User: How does a binder grip a site where aromatic rings, which favor burial, sit beside charged groups that need water or polar partners? The target is a bacterial DUF3768 domain-containing protein, and the binder is a nanobody.

Target: MPEVNASKIAALNDQARRTFTGCRTVITLGVQALDDLSGLLDKVRRFDAFTPDNDPYGEHDFGSFIHGGQTIFWKFDYYDLDITMHSPDPSDLTVTARVLTIMLADEY

Starting binder: QLQLVESGGGLVQAGGSLRLSCTASGSGYDMGWFRQGPGKEREFVAYIRSGSGGKYYADSVKGRFTISRDNAKNTLYLQMNSLKSEDTAVYYCAALEPSGQSLSVWGKGTRVTVSS

Predicted starting complex, target first:
């Protein structure tokens, strides 16, 4: 069921986000230039403001917050191990490369 | 080549409503709305995740604006209710490729003017 897979995906995403391990973490130049980057990264690790609106499937794959007056996005994307297409199963670490991107909304 | 075309802007009285549309020539992108008011910097308005459908809104529009998407039509919408004069801006549709690269594509914008 999609909801069962979503719960497993959320657990994998939460572990990766809280530890910055098990994924490739990309921090954009705009984010790196902000004051208090360490505090910003703590906000990413501690993020728990998931709602039915921003997280309708319960995957914990995206969030946003304000840091230094700037809107920050963090998001997961799931690829196959060669990073050529979407992962065939994001709940299966043996076939999935996770990428966590931390970026400014205006870098969109 | 992804192309984005906004429509639905116009002149509206304060308290009124408008619905903006953005037709995309492709699918699979995270998408959002941004705006630039007279003499102001461009600011984020609303965002929707490809696939998961998660949404996020700027505090200034939360509760008044709703982002949505019709995947069959490759069309992004912004329903704007309870419009205020400070909502006057050119509204831009934007798409971000899911490749982890910061490659974004922008529409040319649609103007919204809120009068009292």
């Amino acid at each position: 069921m999609p909801e069962v897979n979503a719960s497993k995906i959320a657990a994998l995403n939460d572990q990766a986000r809280r530890t910055f391990t098990g994924c490739r973490t990309v921090i954009t130049l705009g984010v790196q230039a902000l004051d208090d980057l360490s505090g910003l990264l703590d906000k990413v690790r501690r993020f728990d403001a998931f709602t039915p609106d921003n997280d309708p499937y319960g995957e914990h794959d995206f969030g946003s917050f304000i840091h230094g007056g700037q809107t920050i996005f963090w998001k997961f994307d799931y690829y196959d191990l060669d990073i050529t297409m979407h992962s065939p199963d994001p709940s299966d670490l043996t076939v999935t490369a996770r990428v966590l991107t931390i970026m400014l909304a205006d870098e969109y | 080549q992804l192309q984005l075309v906004e429509s639905g802007g116009g002149l509206v009285q304060a308290g009124g409503s408008l619905r903006l549309s953005c037709t995309a020539s492709g699918s699979g992108y995270d998408m959002g709305w941004f705006r630039q008011g007279p003499g102001k910097e461009r600011e984020f308005v609303a965002y929707i995740r490809s696939g998961s459908g998660g949404k996020y809104y700027a505090d200034s529009v939360k509760g008044r604006f709703t982002i949505s998407r019709d995947n069959a039509k490759n069309t992004l919408y912004l329903q704007m209710n309870s419009l205020k004069s400070e909502d006057t801006a050119v509204y831009y549709c934007a798409a971000l490729e899911p490749s982890g690269q910061s490659l974004s594509v922008w529409g040319k914008g649609t103007r919204v003017t809120v009068s009292s």

Advisor: It must cover the rings without stranding the charges. The structures and outcomes here are computed, not measured, and real binding may differ. Numbering runs sequentially along each chain, not by an antibody scheme, and all mutations are in the binder.

User: The first trial makes Y to R at position 47, R to Y at 49 and S to F at 99. Y47 lies against target F62, F73 and Y108, R49 forms salt bridges with target D61 and D77, and S99's backbone hydrogen-bonds to target Y79. Tell me what this does to affinity.

Advisor: It lowers predicted affinity sharply, leaving no reliable pose. Losing both aromatic packing and charge pairing is a plausible cause.

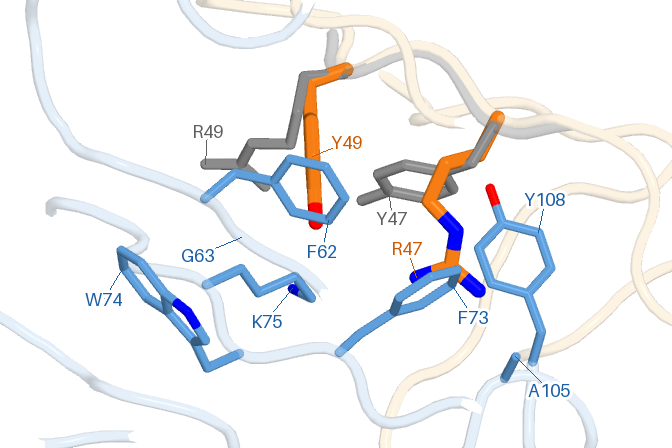
Y to R at position 47 and R to Y at 49, overlaid on the earlier pose near target F62, F73 and Y108, with old side chains gray, new ones orange and target residues blue. Each close-up shows one of several predicted models, with close polar atoms joined by dashes; the text counts only contacts that most of the models share.

User: Consider Y to W at position 47, G to T at 54 and G to M at 100. Y47 meets the three target rings, G54 grazes target D53 through P56, and G100 grazes target Y79. Does this raise, lower or preserve binding?

Advisor: It lowers predicted binding greatly. The binder's placement becomes uncertain, perhaps because the larger side chains crowd the interface.

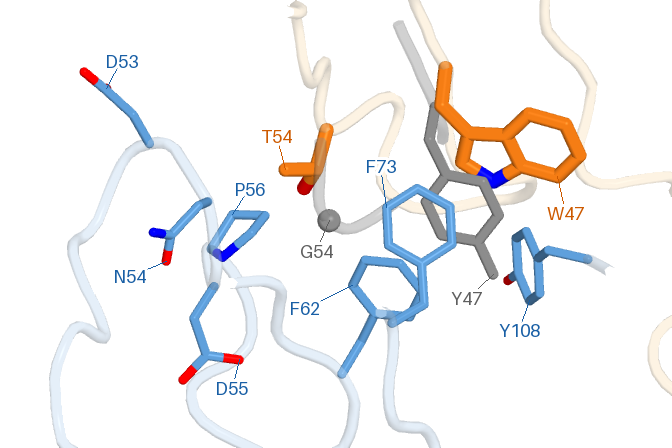
Y to W at position 47 and G to T at 54, with target N54, F62 and F73.

User: Tell me if Y to M at position 47, S to Y at 52 and A to V at 95 compromise binding. Besides Y47's ring contacts, S52 hydrogen-bonds to target D61 and A95 brushes target Y108.

Advisor: Yes, predicted binding is compromised. With no dependable pose, the cause is unclear, though tyrosine may be too long to replace serine's bond.

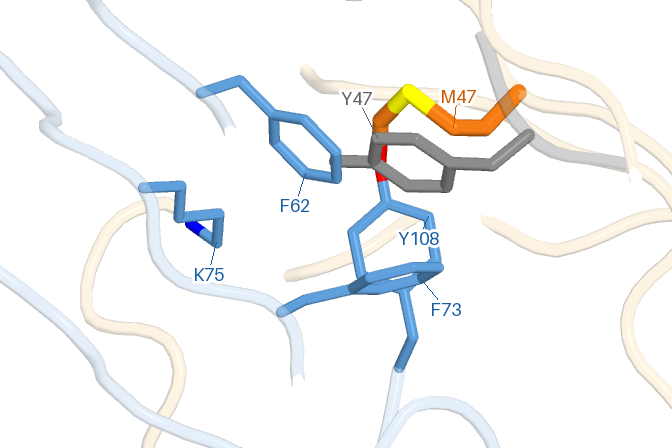
Y to M at position 47, with target F62, F73 and Y108.

User: Do R to F at position 49 and S to Y at 104 reduce affinity? R49 pairs with the two target aspartates, and S104 hydrogen-bonds to target Y108's backbone.

Advisor: Yes, expected affinity falls steeply, and no convincing complex forms. Phenylalanine cannot pair with acids, which may explain it.

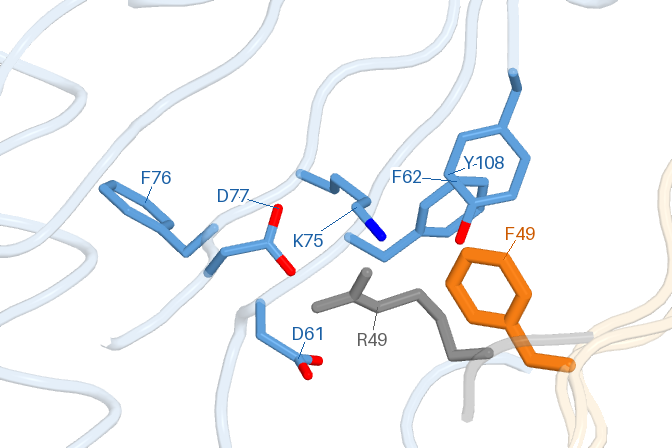
R to F at position 49, with target D61, K75 and D77.

User: Take Y to G at position 56 with S to Y at 104. Y56 rests on target F62, S64, T71 and F73, while S104 bonds to target Y108. Classify binding as increased, decreased or unchanged.

Advisor: Increased, in the prediction, so this becomes the baseline. G56 only skims target F62 and S64, and Y104 has no stable partner. Target Y108 loses hydrogen bonds with binder D30 and M31 but gains one with R42, while binder R49 adds one to target D61's backbone. The binder may be settling differently, but neither mutation can be credited alone.

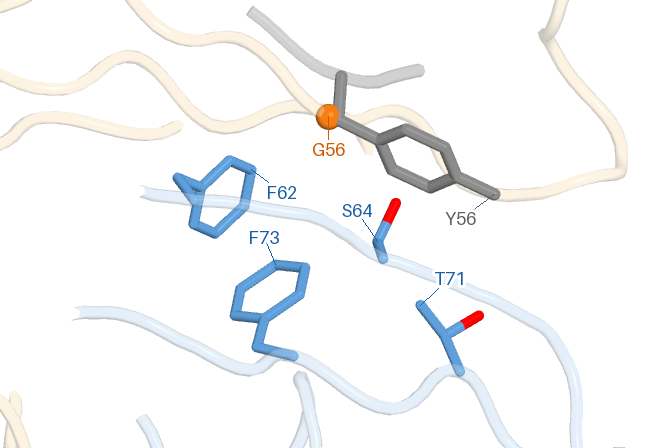
Y to G at position 56, with target F62, S64, T71 and F73.

User: How would S to G at position 52, L to T at 96 and Q to G at 101 change the interaction? S52 bonds to target D61, L96 leans on target Y108, and Q101 brushes target E107 and Y108.

Advisor: It would be expected to weaken greatly, with no clear pose. Glycine removes S52's hydroxyl and may leave the loops too flexible.

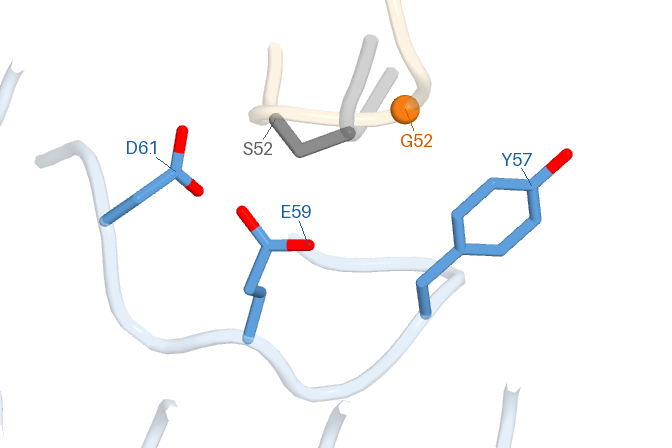
S to G at position 52, overlaid on the earlier pose near target Y57, E59 and D61.

User: Tell me what G to Y at position 56 and Q to Y at 101 do to affinity. G56 skims target F62 and S64, and Q101 skims target E107 and Y108.

Advisor: They lower predicted affinity. Y56 packs against target F62 and S64, and Y101 meets target V26 and hydrogen-bonds to R24. However, target Y108 loses its contacts with binder R42 and Y47, which may outweigh those gains.

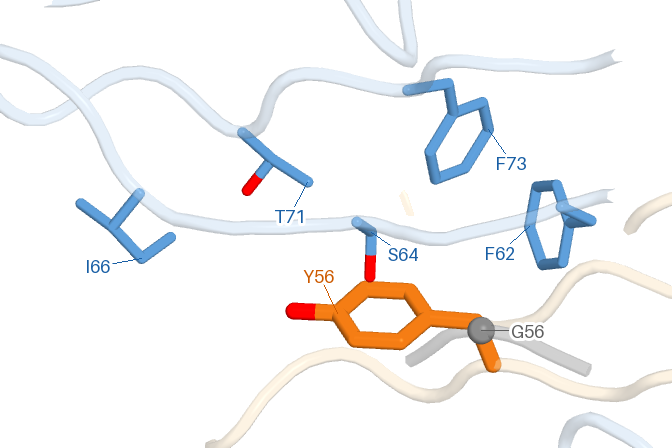
G to Y at position 56, with target F62, S64 and F73.

User: Consider R to N at position 49 and G to A at both 51 and 53. R49 bridges the target aspartates, G51 grazes target Y57, and G53 grazes target N54 and P56. Is binding raised, lowered or preserved?

Advisor: Lowered severely in the prediction, with no trustworthy placement. Asparagine is neutral and probably too short to span both acids.

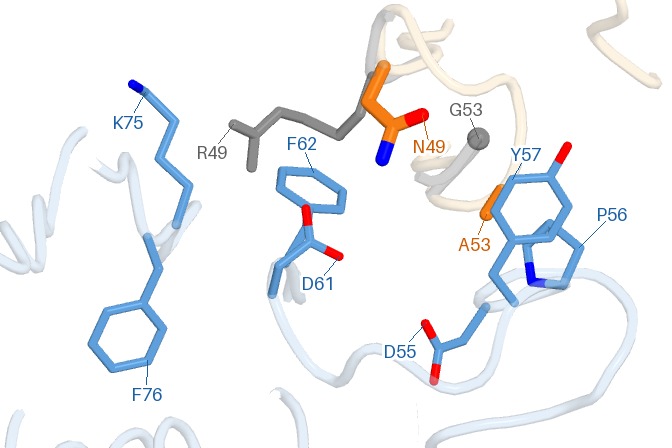
R to N at position 49 and G to A at 53, overlaid on the earlier pose near target P56, D61 and F62.

User: Tell me if L to T at position 96 and Q to Y at 101 compromise binding. L96 presses on target Y108, which Q101 just reaches.

Advisor: Yes, modelled binding suffers. Neither new residue holds a lasting contact, and binder R42's bond to target Y108 disappears. Reduced cover for that ring may contribute.

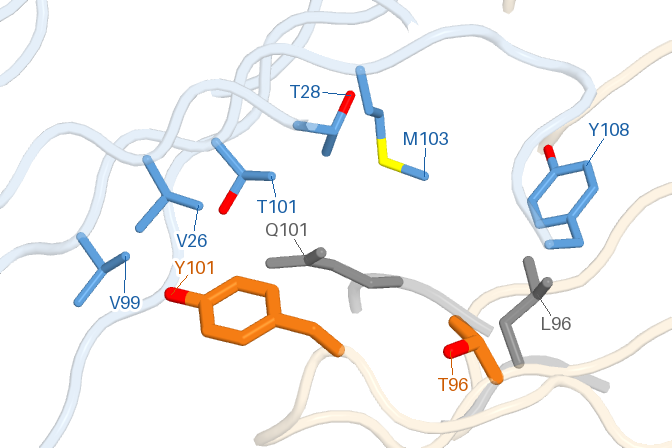
L to T at position 96 and Q to Y at 101, with target V26, M103 and Y108.

User: Do R to E at position 49, K to V at 55 and S to Q at 99 reduce affinity? R49 holds its salt bridges, K55 shares a backbone hydrogen bond with target N54, and S99 brushes target K75, D77 and Y79.

Advisor: Yes, predicted affinity drops heavily, and the pose is unresolved. Target D61 and D77 would probably repel E49.

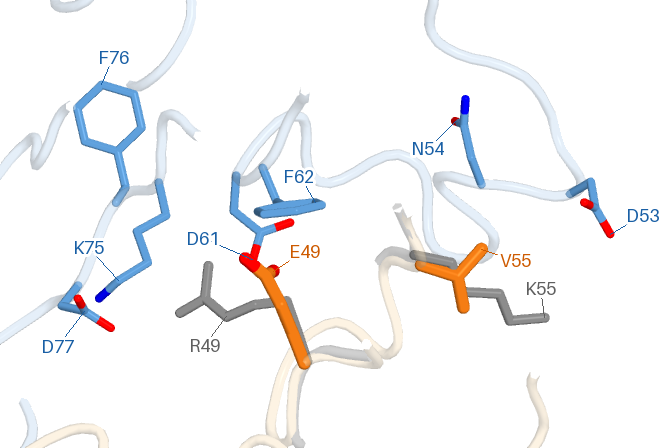
R to E at position 49 and K to V at 55, overlaid on the earlier pose near target N54, D61 and D77.

User: Classify the effect on binding of L to T at position 96 and L to G at 103. Both leucines lie against target Y108.

Advisor: About unchanged, as computed, so the baseline stays. T96 loses contact and G103 keeps little, while binder S99's backbone gains a bond to target Y79. That may compensate, or the leucines may contribute little.

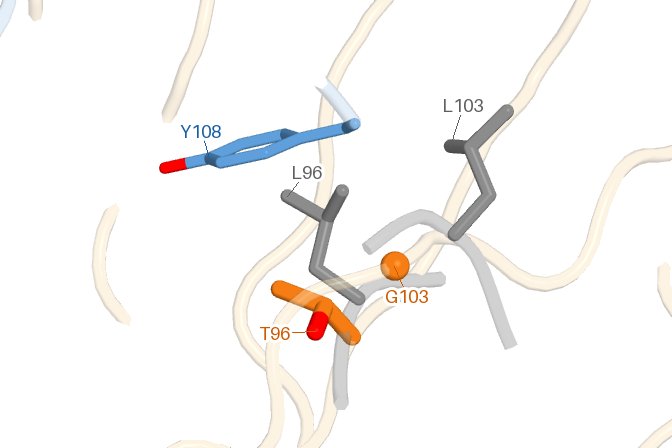
L to T at position 96 and L to G at 103, with target Y108.

User: How would S to T at position 52, G to D at 100 and L to S at 103 change the interaction? S52 bonds to target D61, G100 grazes target K75 and M103, and L103 touches target Y108.

Advisor: Little change is predicted, and the baseline stands. T52 keeps the bond, presumably through its hydroxyl, and packs against target Y57 and D61. D100 and S103 find no regular partners.

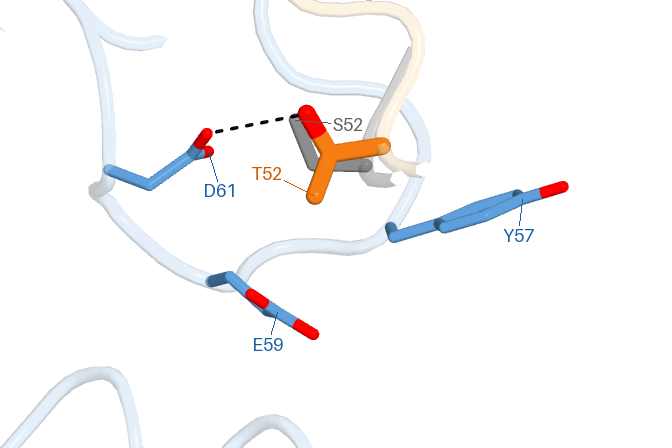
S to T at position 52, with target Y57, E59 and D61.

User: Tell me what K to T at position 55 and L to D at 96 do to affinity. K55's backbone bonds to target N54, and L96 sits against target Y108.

Advisor: They lower expected affinity. Both contacts persist, but binder R42 and R49 each lose a bond to the target backbone. Holding aspartate's charge against a ring may also be costly.

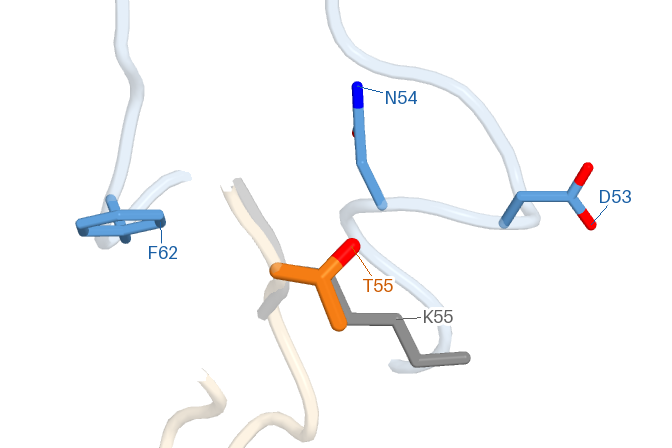
K to T at position 55, with target D53, N54 and F62.

User: Consider Y to L at position 47, L to T at 96 and Q to Y at 101. Y47 meets the three target rings and hydrogen-bonds to target Y108, which L96 touches and Q101 grazes. Does binding rise, fall or hold?

Advisor: Predicted binding rises, making this the baseline. L47 keeps all three ring contacts, T96 has no firm partner, and Y101 brushes target K75. Binder D30 and R49 gain hydrogen bonds to target Y108. The other two mutations did worse without L47, so it earns the credit in this setting, perhaps by making room around that ring.

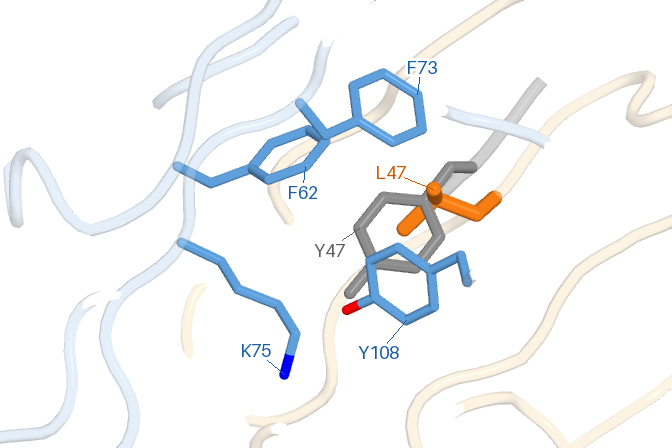
Y to L at position 47, with target F62, F73 and Y108.

User: Tell me if G to Y at position 56, S to E at 99 and L to G at 103 compromise binding. G56 skims target F62 and F73, S99 touches target Y79, and L103 meets target Y108 through packing and a backbone hydrogen bond.

Advisor: They don't; predicted binding strengthens greatly, and all three join the baseline. Y56 packs against target N54 and F62 and bonds to N54's backbone. E99 still touches target Y79, and G103 retains the backbone bond. Binder F34 gains target A105 and D106, and R49 no longer crowds the like-charged target K75. Broader packing and less repulsion may both help, though no mutation is isolated.

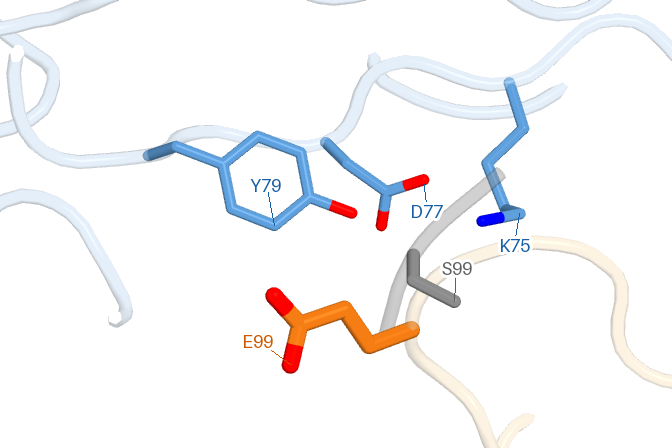
S to E at position 99, with target K75, D77 and Y79.

User: Do K to E at position 55 and S to Y at 102 reduce affinity? K55's backbone now bonds to target D53, and S102 lightly touches target Y108.

Advisor: Yes, computed affinity falls sharply, with no credible pose. Repulsion from target D53 or tyrosine's bulk could be responsible, but the contacts don't settle it.

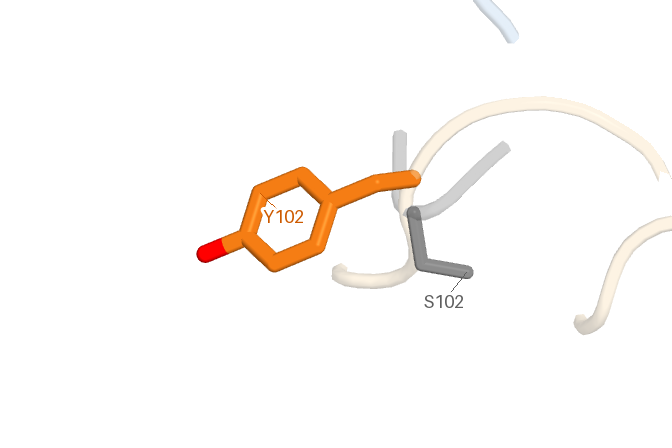
S to Y at position 102, overlaid on the earlier pose, with no target residue near enough to draw.

User: Which design is best overall?

Advisor: The baseline from the fifteenth trial, predicted to bind far better than the start. It carries L47, T96, E99, Y101, G103 and Y104, with Y56 restored.

Final binder: QLQLVESGGGLVQAGGSLRLSCTASGSGYDMGWFRQGPGKEREFVALIRSGSGGKYYADSVKGRFTISRDNAKNTLYLQMNSLKSEDTAVYYCAATEPEGYSGYVWGKGTRVTVSS

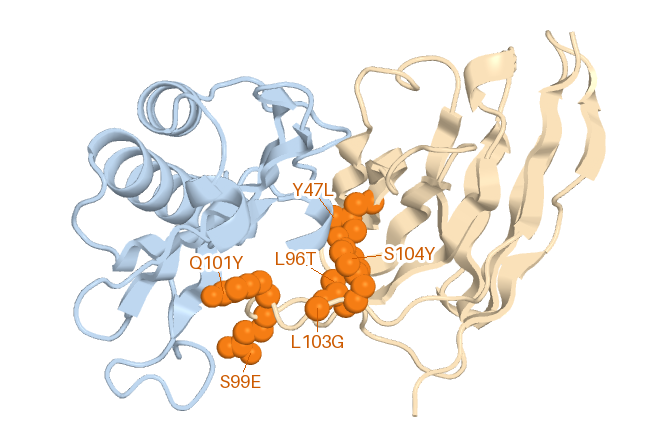
The final complex, with the target pale blue, the binder pale orange and side chains that differ from the start as orange spheres.

User: What does this target want from a binder?

Advisor: The predictions favor nonpolar cover for target F62, F73 and Y108, supplied by binder F44, L47 and Y56. Target Y108 is a hub, also hydrogen-bonding with binder D30, T96, P98, G103 and Y104, often through backbone atoms, so position 103 needs no bulk. Binder Y101 spreads over target V26, T28, T101 and M103, but context matters: tyrosines at 56 and 101 did worse together on an earlier baseline.

Near target D61, the predictions favor arginine at binder position 49 and a small hydroxyl side chain at 52. They argue against replacing R49, against R, W or M at 47, and against acids at 55 or 96, although each warning comes from trials with several mutations.